Client: The target is a DUF4288 domain-containing protein from Bacteroidota.

Target sequence: MFQLNAHVLPSIDSSQFGKAKGAYAIIFINYADIDGAYALAKFYIEEDGWVIDEIEDEYLLFTSAEDVSDEYQQYYHEALETGYSMLFNCYEKDDLVD

Starting minibinder: GLILRPVNKDAKDVEFALDADARANGKPANPEDVFKFGLAYDEDSDTFYLIIIPKKGGNADVVSFPADKTEVTADIVFDNGDTVDVTLTRLN

The two are predicted to dock like this:
């Protein structure tokens, strides 16, 4: 199980356009290969109506649910069942300076 | 067939024609009834990724190929026993 992290902006066609200014995305991908996991994450994020501003080169690899924080356990288990899960931490103000 | 473009609109202005032969429950099936198809591009490696997502659930699969390839074929068997044979052909 990979955990990837991204900063995303709402697409003009998104329901979030004009509401959220951006989001920090946490993506769990149930795949065997990191390059494939990045490709899947890009696809799922953009299909959900986001434009990727940055996807972090650093990732986490979990071989067991025991290594995942309690906060993210439900997302980890969702990804085991469906192949992926995503959490978007949205913000509505221009307080995103570096 | 289906026409695929990279999901990240700013990466490349390319189109691929997808030709797919799917089987579900041991029978020929309409590929779009069984799978969702997508395409992603990675600028750093100049590589395309064909994404195949079973609509029944479970893990997706990915077929990578370098951006200089104009025709790609792959035969994929999913854990549920469903299969898809794909051919991508670059249009531009």
């Amino acid at each position: 199980m990979f955990q990837l992290n991204a900063h995303v902006l709402p697409s003009i066609d998104s329901s979030q356009f004009g509401k959220a200014k951006g989001a920090y995305a946490i993506i769990f991908i149930n795949y065997a290969d990191i390059d494939g996991a990045y490709a899947l994450a890009k696809f799922y994020i953009e299909e959900d109506g986001w434009v990727i501003d940055e996807i972090e080169d650093e990732y986490l690899l979990f071989t067991s649910a025991e290594d995942v924080s309690d906060e993210y356990q439900q997302y980890y288990h969702e990804a085991l069942e469906t192949g992926y899960s995503m959490l978007f931490n949205c913000y509505e103000k221009d307080d995103l300076v570096d | 067939g289906l026409i695929l473009r990279p999901v990240n609109k700013d990466a490349k202005d390319v189109e691929f024609a997808l030709d797919a032969d799917a089987r579900a429950n041991g029978k020929p099936a309409n590929p779009e009834d069984v799978f969702k198809f997508g395409l992603a591009y990675d600028e750093d490696s100049d590589t395309f990724y064909l994404i195949i997502i079973p609509k029944k659930g479970g893990n997706a699969d990915v077929v990578s190929f370098p951006a200089d390839k104009t025709e790609v074929t792959a035969d994929i068997v999913f854990d549920n026993g469903d299969t898809v044979d794909v051919t991508l052909t670059r249009l531009n």

Consultant: Every structure and outcome here is computed by a model rather than measured in an assay.

Client: The first design makes the binder substitutions D42→S, I51→F, G58→Q and N59→F. D42 forms a salt bridge with target K42, I51 rests against target L40 and F43, G58 grazes target E81 to G83, and N59 hydrogen-bonds to target N30. How does it fare?

Consultant: It ranks far lower, so the start remains the template, the design that further substitutions build on. The model finds no reliable pose. Lost polar partnerships or crowding by the new rings could be responsible.

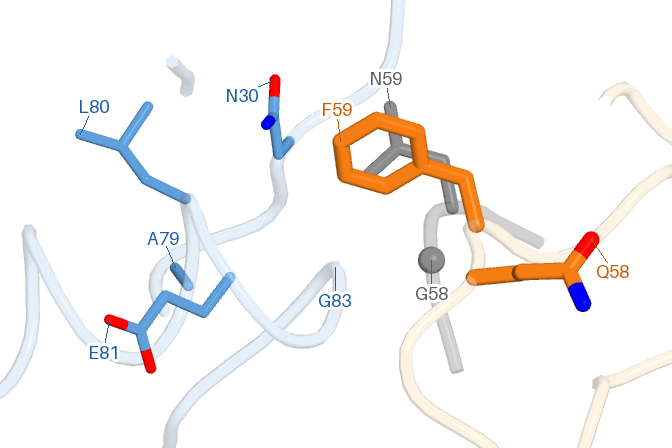
Binder N59→F and G58→Q near target N30, L80 and E81, with old side chains gray, new ones orange and target residues blue. The close-ups each come from a single predicted structure, whose polar contacts are dashed; only those that persist from model to model count as bonds in the text.

Client: What about I53→A alone? This isoleucine, on the binder's fourth strand, lies against target F43 and Y44.

Consultant: That is predicted to be strongly beneficial, and it becomes the template. Alanine only brushes the two rings. Elsewhere, binder V7 gains contact with target K42, binder V62 with target G36, and binder K36 shifts its packing from target F43 to E47. A smaller side chain may let this version of the sheet settle more comfortably against the helix.

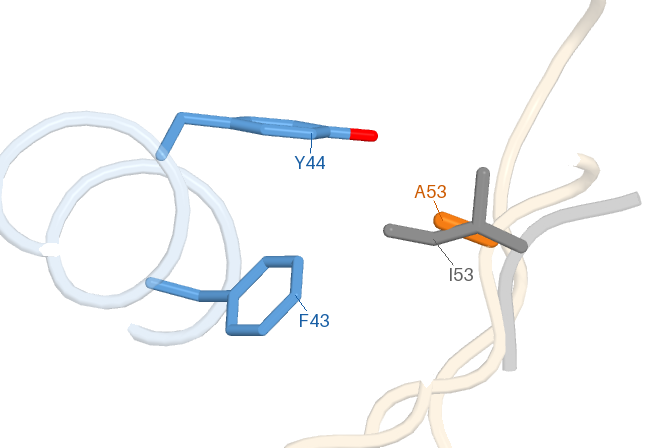
Binder I53→A beside target F43 and Y44.

Client: Next come N8→K, A53→G, N59→A and A60→R. N59 bonds to target N30, while the others touch the target lightly: N8 at E46, A53 at F43 and Y44, and A60 at Y31, L40 and Y44.

Consultant: By the model, this design is much less likely to bind. K8 reaches target E46 and R60 meets target Y44, but the hydrogen bond disappears, G53 has no lasting contact, and packing is lost at target G36, A39 and K42. The new contacts apparently cannot cover those losses.

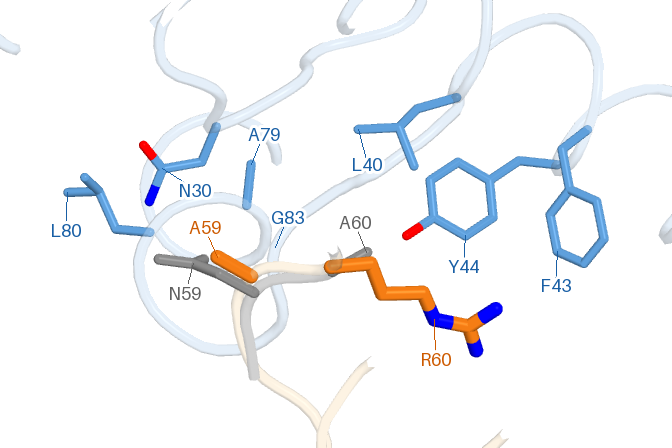
Binder A60→R and N59→A near target N30, L40 and Y44.

Client: Suppose N59→Q is the only substitution, lengthening the loop residue that bonds to target N30.

Consultant: The design ranks lower. Glutamine leans on target N30 and bonds to its backbone. The amide is preserved, so the extra length may place it less favorably in this template.

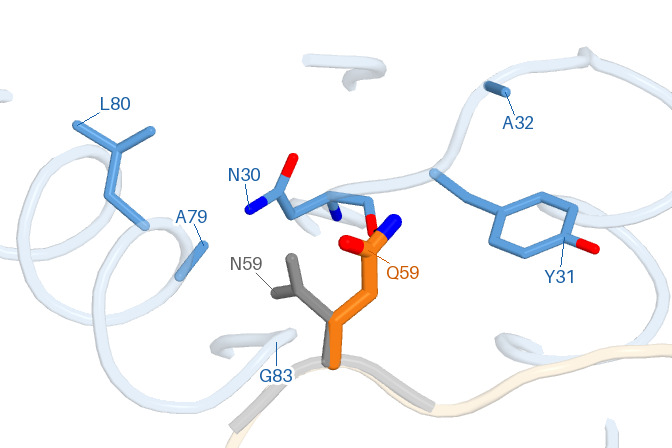
Binder N59→Q near target N30, Y31 and L80.

Client: How about A40→L, Y49→R, N59→F and A60→L? A40 sits against target A39, Y49 covers target D35 and A39, N59 bonds to target N30, and A60 skims target Y31, L40 and Y44.

Consultant: Together they are predicted to be strongly deleterious, and the model cannot place the binder with confidence. Larger residues in tight spaces might obstruct docking, but no single cause can be separated out.

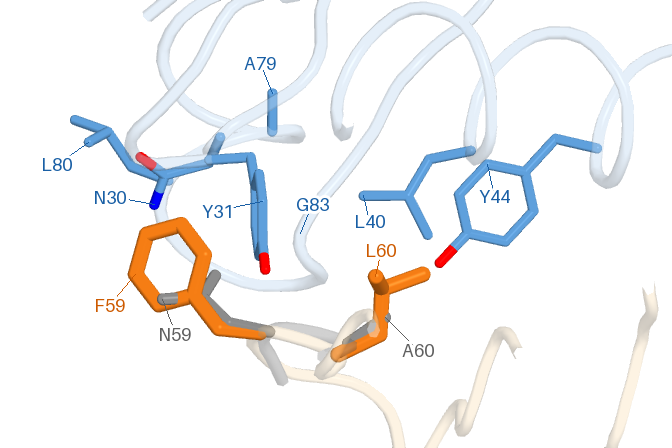
Binder N59→F and A60→L laid onto the template's pose, near target N30, Y31, L40 and Y44.

Client: And N59→D, which swaps the amide bonded to target N30 for an acid of similar size?

Consultant: It is predicted to be deleterious. Aspartate still bonds to target N30, so the contacts do not explain the drop. Holding a negative charge partly away from water is one possible cost.

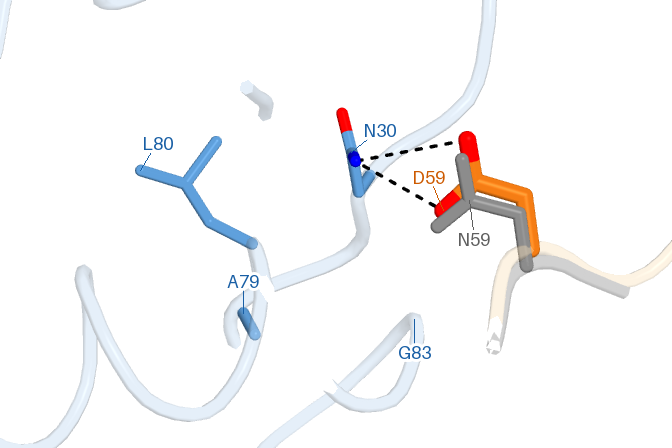
Binder N59→D near target N30, A79 and L80.

Client: Another design combines V7→N, K36→R, G38→L and Y49→K. V7 touches target K42, F43 and E46, and K36 pairs with target E47. G38 just meets target F43, and Y49 lies over target D35 and A39.

Consultant: This one ranks far lower, with no dependable pose. It replaces two packing residues with strongly polar ones and adds bulk beside target F43, either of which might spoil the fit.

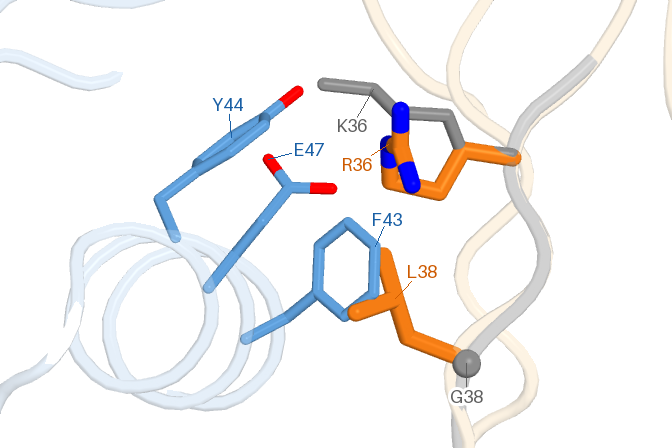
Binder K36→R and G38→L laid onto the template's pose, near target F43, Y44 and E47.

Client: What does I51→P do? In the template, this fourth-strand isoleucine contacts target A39, L40 and F43.

Consultant: The model makes binding much less likely. Proline retains target A39 and F43 but loses L40. Binder V7 also leaves target F43, and binder Y41 loses a backbone hydrogen bond to target K42. Proline lacks the backbone NH used in strand pairing, so it probably distorts the sheet as well as reducing hydrophobic contact.

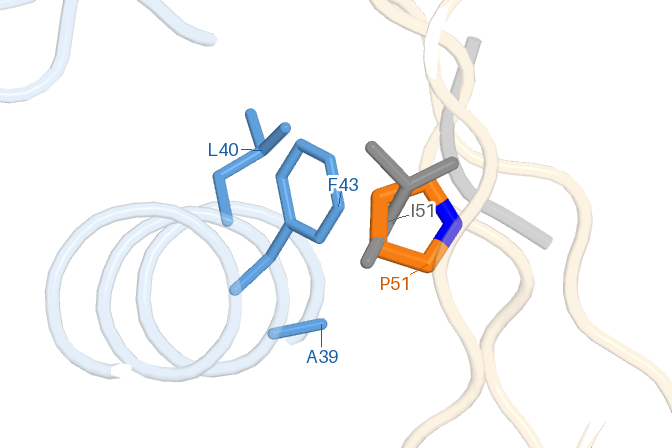
Binder I51→P beside target A39, L40 and F43.

Client: And A53→G by itself, removing the methyl group that brushes target F43 and Y44?

Consultant: It ranks lower. Glycine makes no consistent contact, although binder K36 regains target F43. Some nonpolar side chain seems useful here, and glycine's flexibility may also loosen the strand.

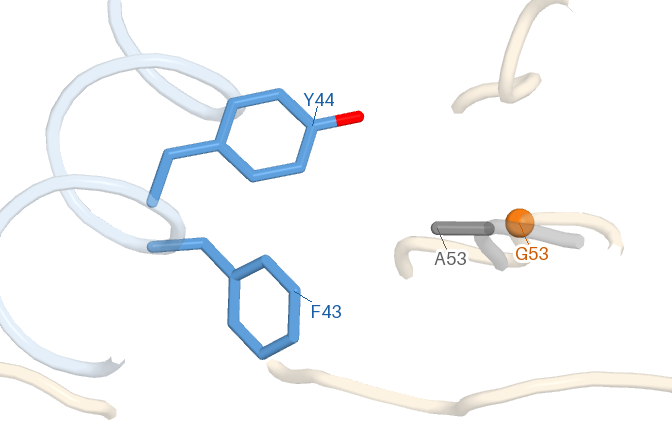
Binder A53→G beside target F43 and Y44.

Client: Now take A40→V, A53→I, G57→T and N59→Q. A40 contacts target A39, A53 grazes target F43 and Y44, G57 skims target T82, and N59 bonds to target N30.

Consultant: The combination is predicted to be beneficial and becomes the template. V40 spans target A39, K42 and F43, I53 presses against both rings, and T57 lightly touches target E81 and T82. Q59 bonds to target N30 and to the backbone of target L80 and E81. Binder D42 regains its salt bridge with target K42, which loses its contacts with binder V7 and Y41.

Isoleucine at 53 and glutamine at 59 each rank lower in the earlier single comparisons. Their value may depend on their neighbors, or the other substitutions may outweigh them, so none earns individual credit.

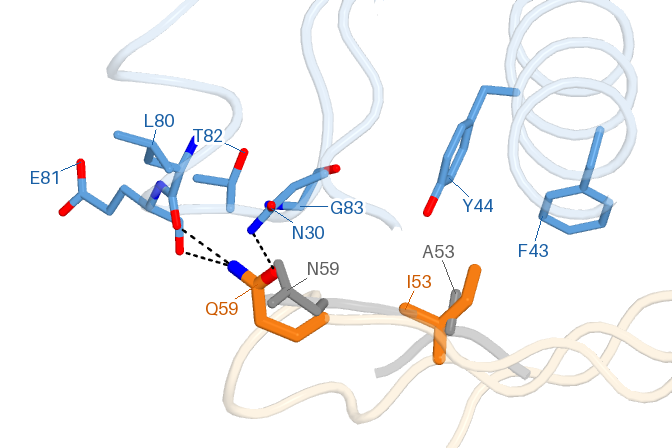
Binder N59→Q and A53→I near target N30, F43, Y44, L80 and E81.

Client: From there, what about L2→N, V40→A, Y49→H and Q59→N? L2 has no regular target contact, Y49 covers target D35 and A39, and V40 and Q59 make the contacts just described.

Consultant: That design is less likely to bind, by the model. N2 stays clear of the target, A40 keeps only target F43, and H49 only target A39. N59 makes glancing contact without hydrogen bonds, and the salt bridge to target K42 goes. Thinner packing and a looser loop could both contribute.

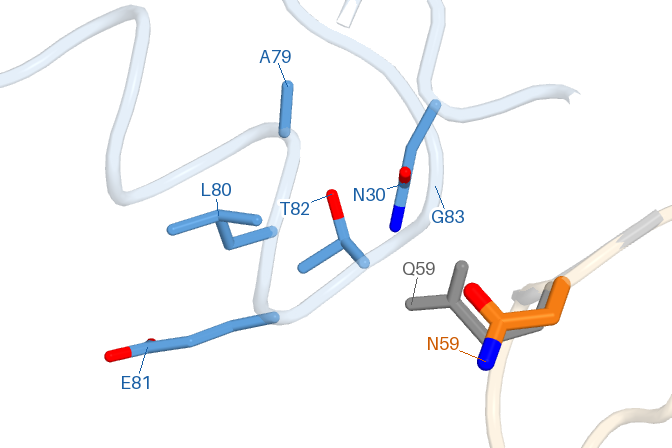
Binder Q59→N near target N30, L80 and E81.

Client: Consider V7→L, Y49→N, Q59→L and V62→I. V7 rests on target F43 and E46, Y49 on target D35 and A39, and Q59 bonds to target N30, L80 and E81. V62, on the fifth strand, contacts target Y31, G36 and L40 and makes a backbone hydrogen bond to that tyrosine.

Consultant: The predicted effect is strongly deleterious. L7 and I62 keep their packing partners, but the backbone bond to target Y31 is gone. L59 touches target N30 without bonding, and N49 loses target D35. This suggests that extra hydrophobic bulk cannot replace the polar links.

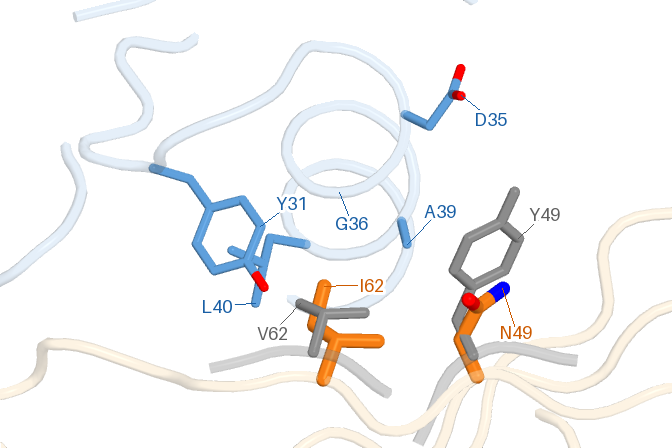
Binder V62→I and Y49→N near target Y31, D35, A39 and L40.

Client: What happens with D61→H, where the fifth-strand aspartate hydrogen-bonds to target Y31?

Consultant: It is predicted to be neutral, and the template keeps D61. Histidine hardly touches target Y31, so the aspartate's bond appears dispensable.

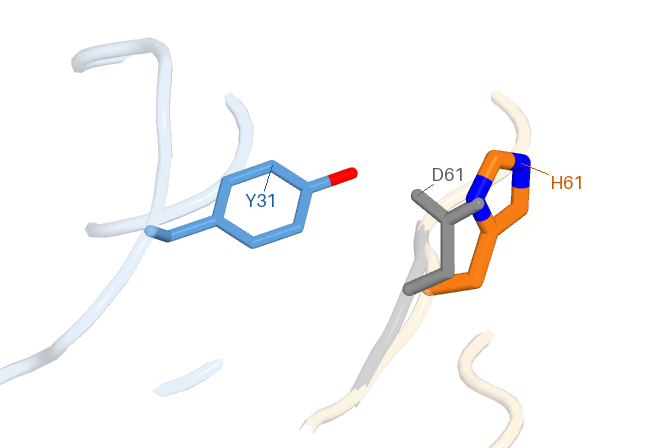
Binder D61→H beside target Y31.

Client: How does I53→M compare, given that isoleucine contacts both target F43 and Y44?

Consultant: It ranks far lower. Methionine keeps only target Y44. Binder Q59 also loses its bonds to target L80 and E81 and switches to the backbone of target N30. The longer, unbranched side chain may fit poorly enough to displace the nearby loop.

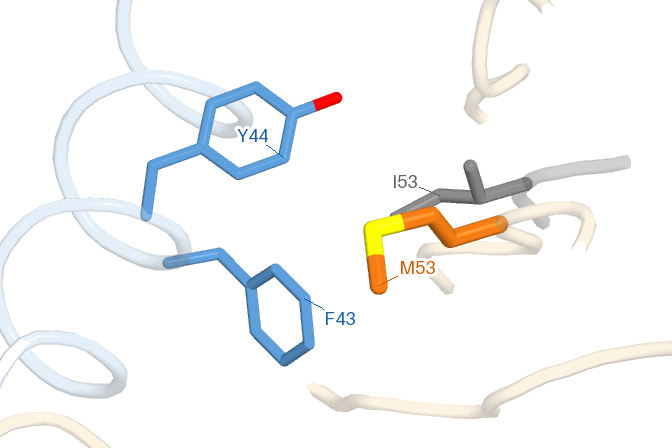
Binder I53→M beside target F43 and Y44.

Client: And I53→V, against those same two rings?

Consultant: The ranking is about the same, so I53 stays. Valine only grazes the rings, while binder I51 gains target A39. As with alanine, close packing at this position seems unnecessary.

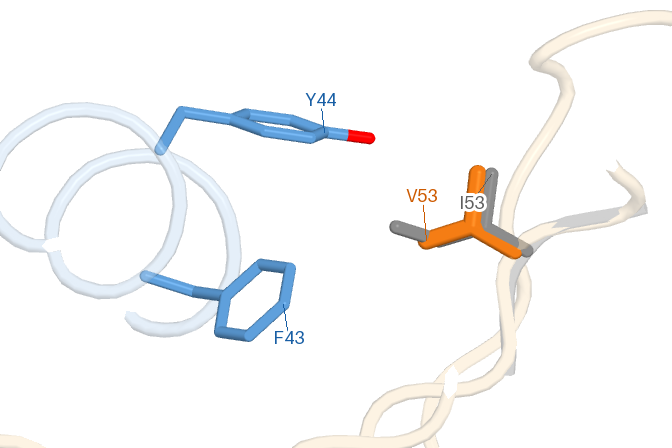
Binder I53→V beside target F43 and Y44.

Client: What of V7→H, K9→M, V40→W and D42→A? V7 contacts target F43 and E46, K9 touches target V51, V40 spans target A39, K42 and F43, and D42 pairs with target K42.

Consultant: By the model, binding becomes much less likely. H7 adds target E47 and W40 trades target A39 for E46, while M9 and A42 make no lasting contact. Tryptophan may be too large for this spot, and the missing salt bridge could add to the cost.

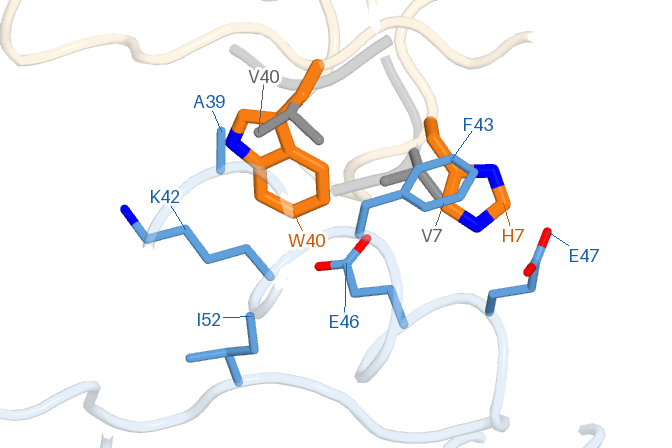
Binder V40→W and V7→H near target A39, K42, F43, E46 and E47.

Client: Which design ranks highest overall?

Consultant: The one carrying A40→V, G57→T and N59→Q relative to the start, with isoleucine restored at 53. It ranks far higher than the start, and its predicted interface is confident.

Its sequence: GLILRPVNKDAKDVEFALDADARANGKPANPEDVFKFGLVYDEDSDTFYLIIIPKKTGQADVVSFPADKTEVTADIVFDNGDTVDVTLTRLN

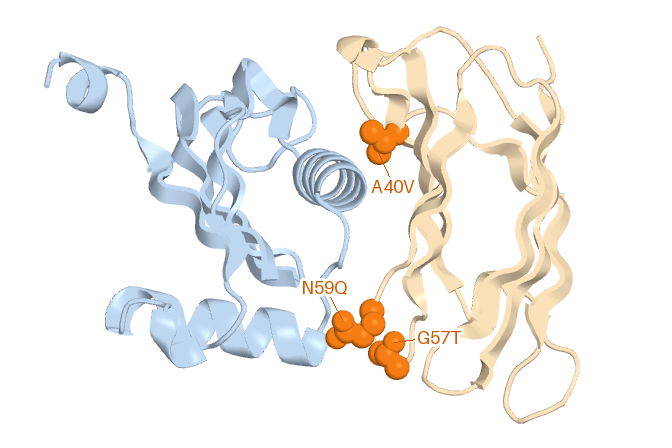
The final complex, with the target pale blue, the binder pale orange and side chains that differ from the start as orange spheres.

Client: So what does this target want from a binder?

Consultant: The predictions favor a compact hydrophobic face against target A39, L40, F43 and Y44, supplied by binder V7, V40 and I51, with aromatic Y49 alongside. Binder position 53 suits a modest nonpolar residue: alanine in one setting, isoleucine or valine in another.

Around that face, the favored design pairs binder K36 with target E47 and binder D42 with target K42, while binder V62 holds target Y31 through a backbone bond. These roles rest on modelled contacts and grouped substitutions. Binder position 59 does best with a neutral amide, its preferred length apparently depending on context, whereas 61 tolerates histidine.

The predictions disfavor proline at binder position 51, glycine or methionine at 53, and aspartate at 59. Less certainly, since they appear only in combinations, they also argue against bulky residues at 40 and 60 and against replacing the tyrosine at 49.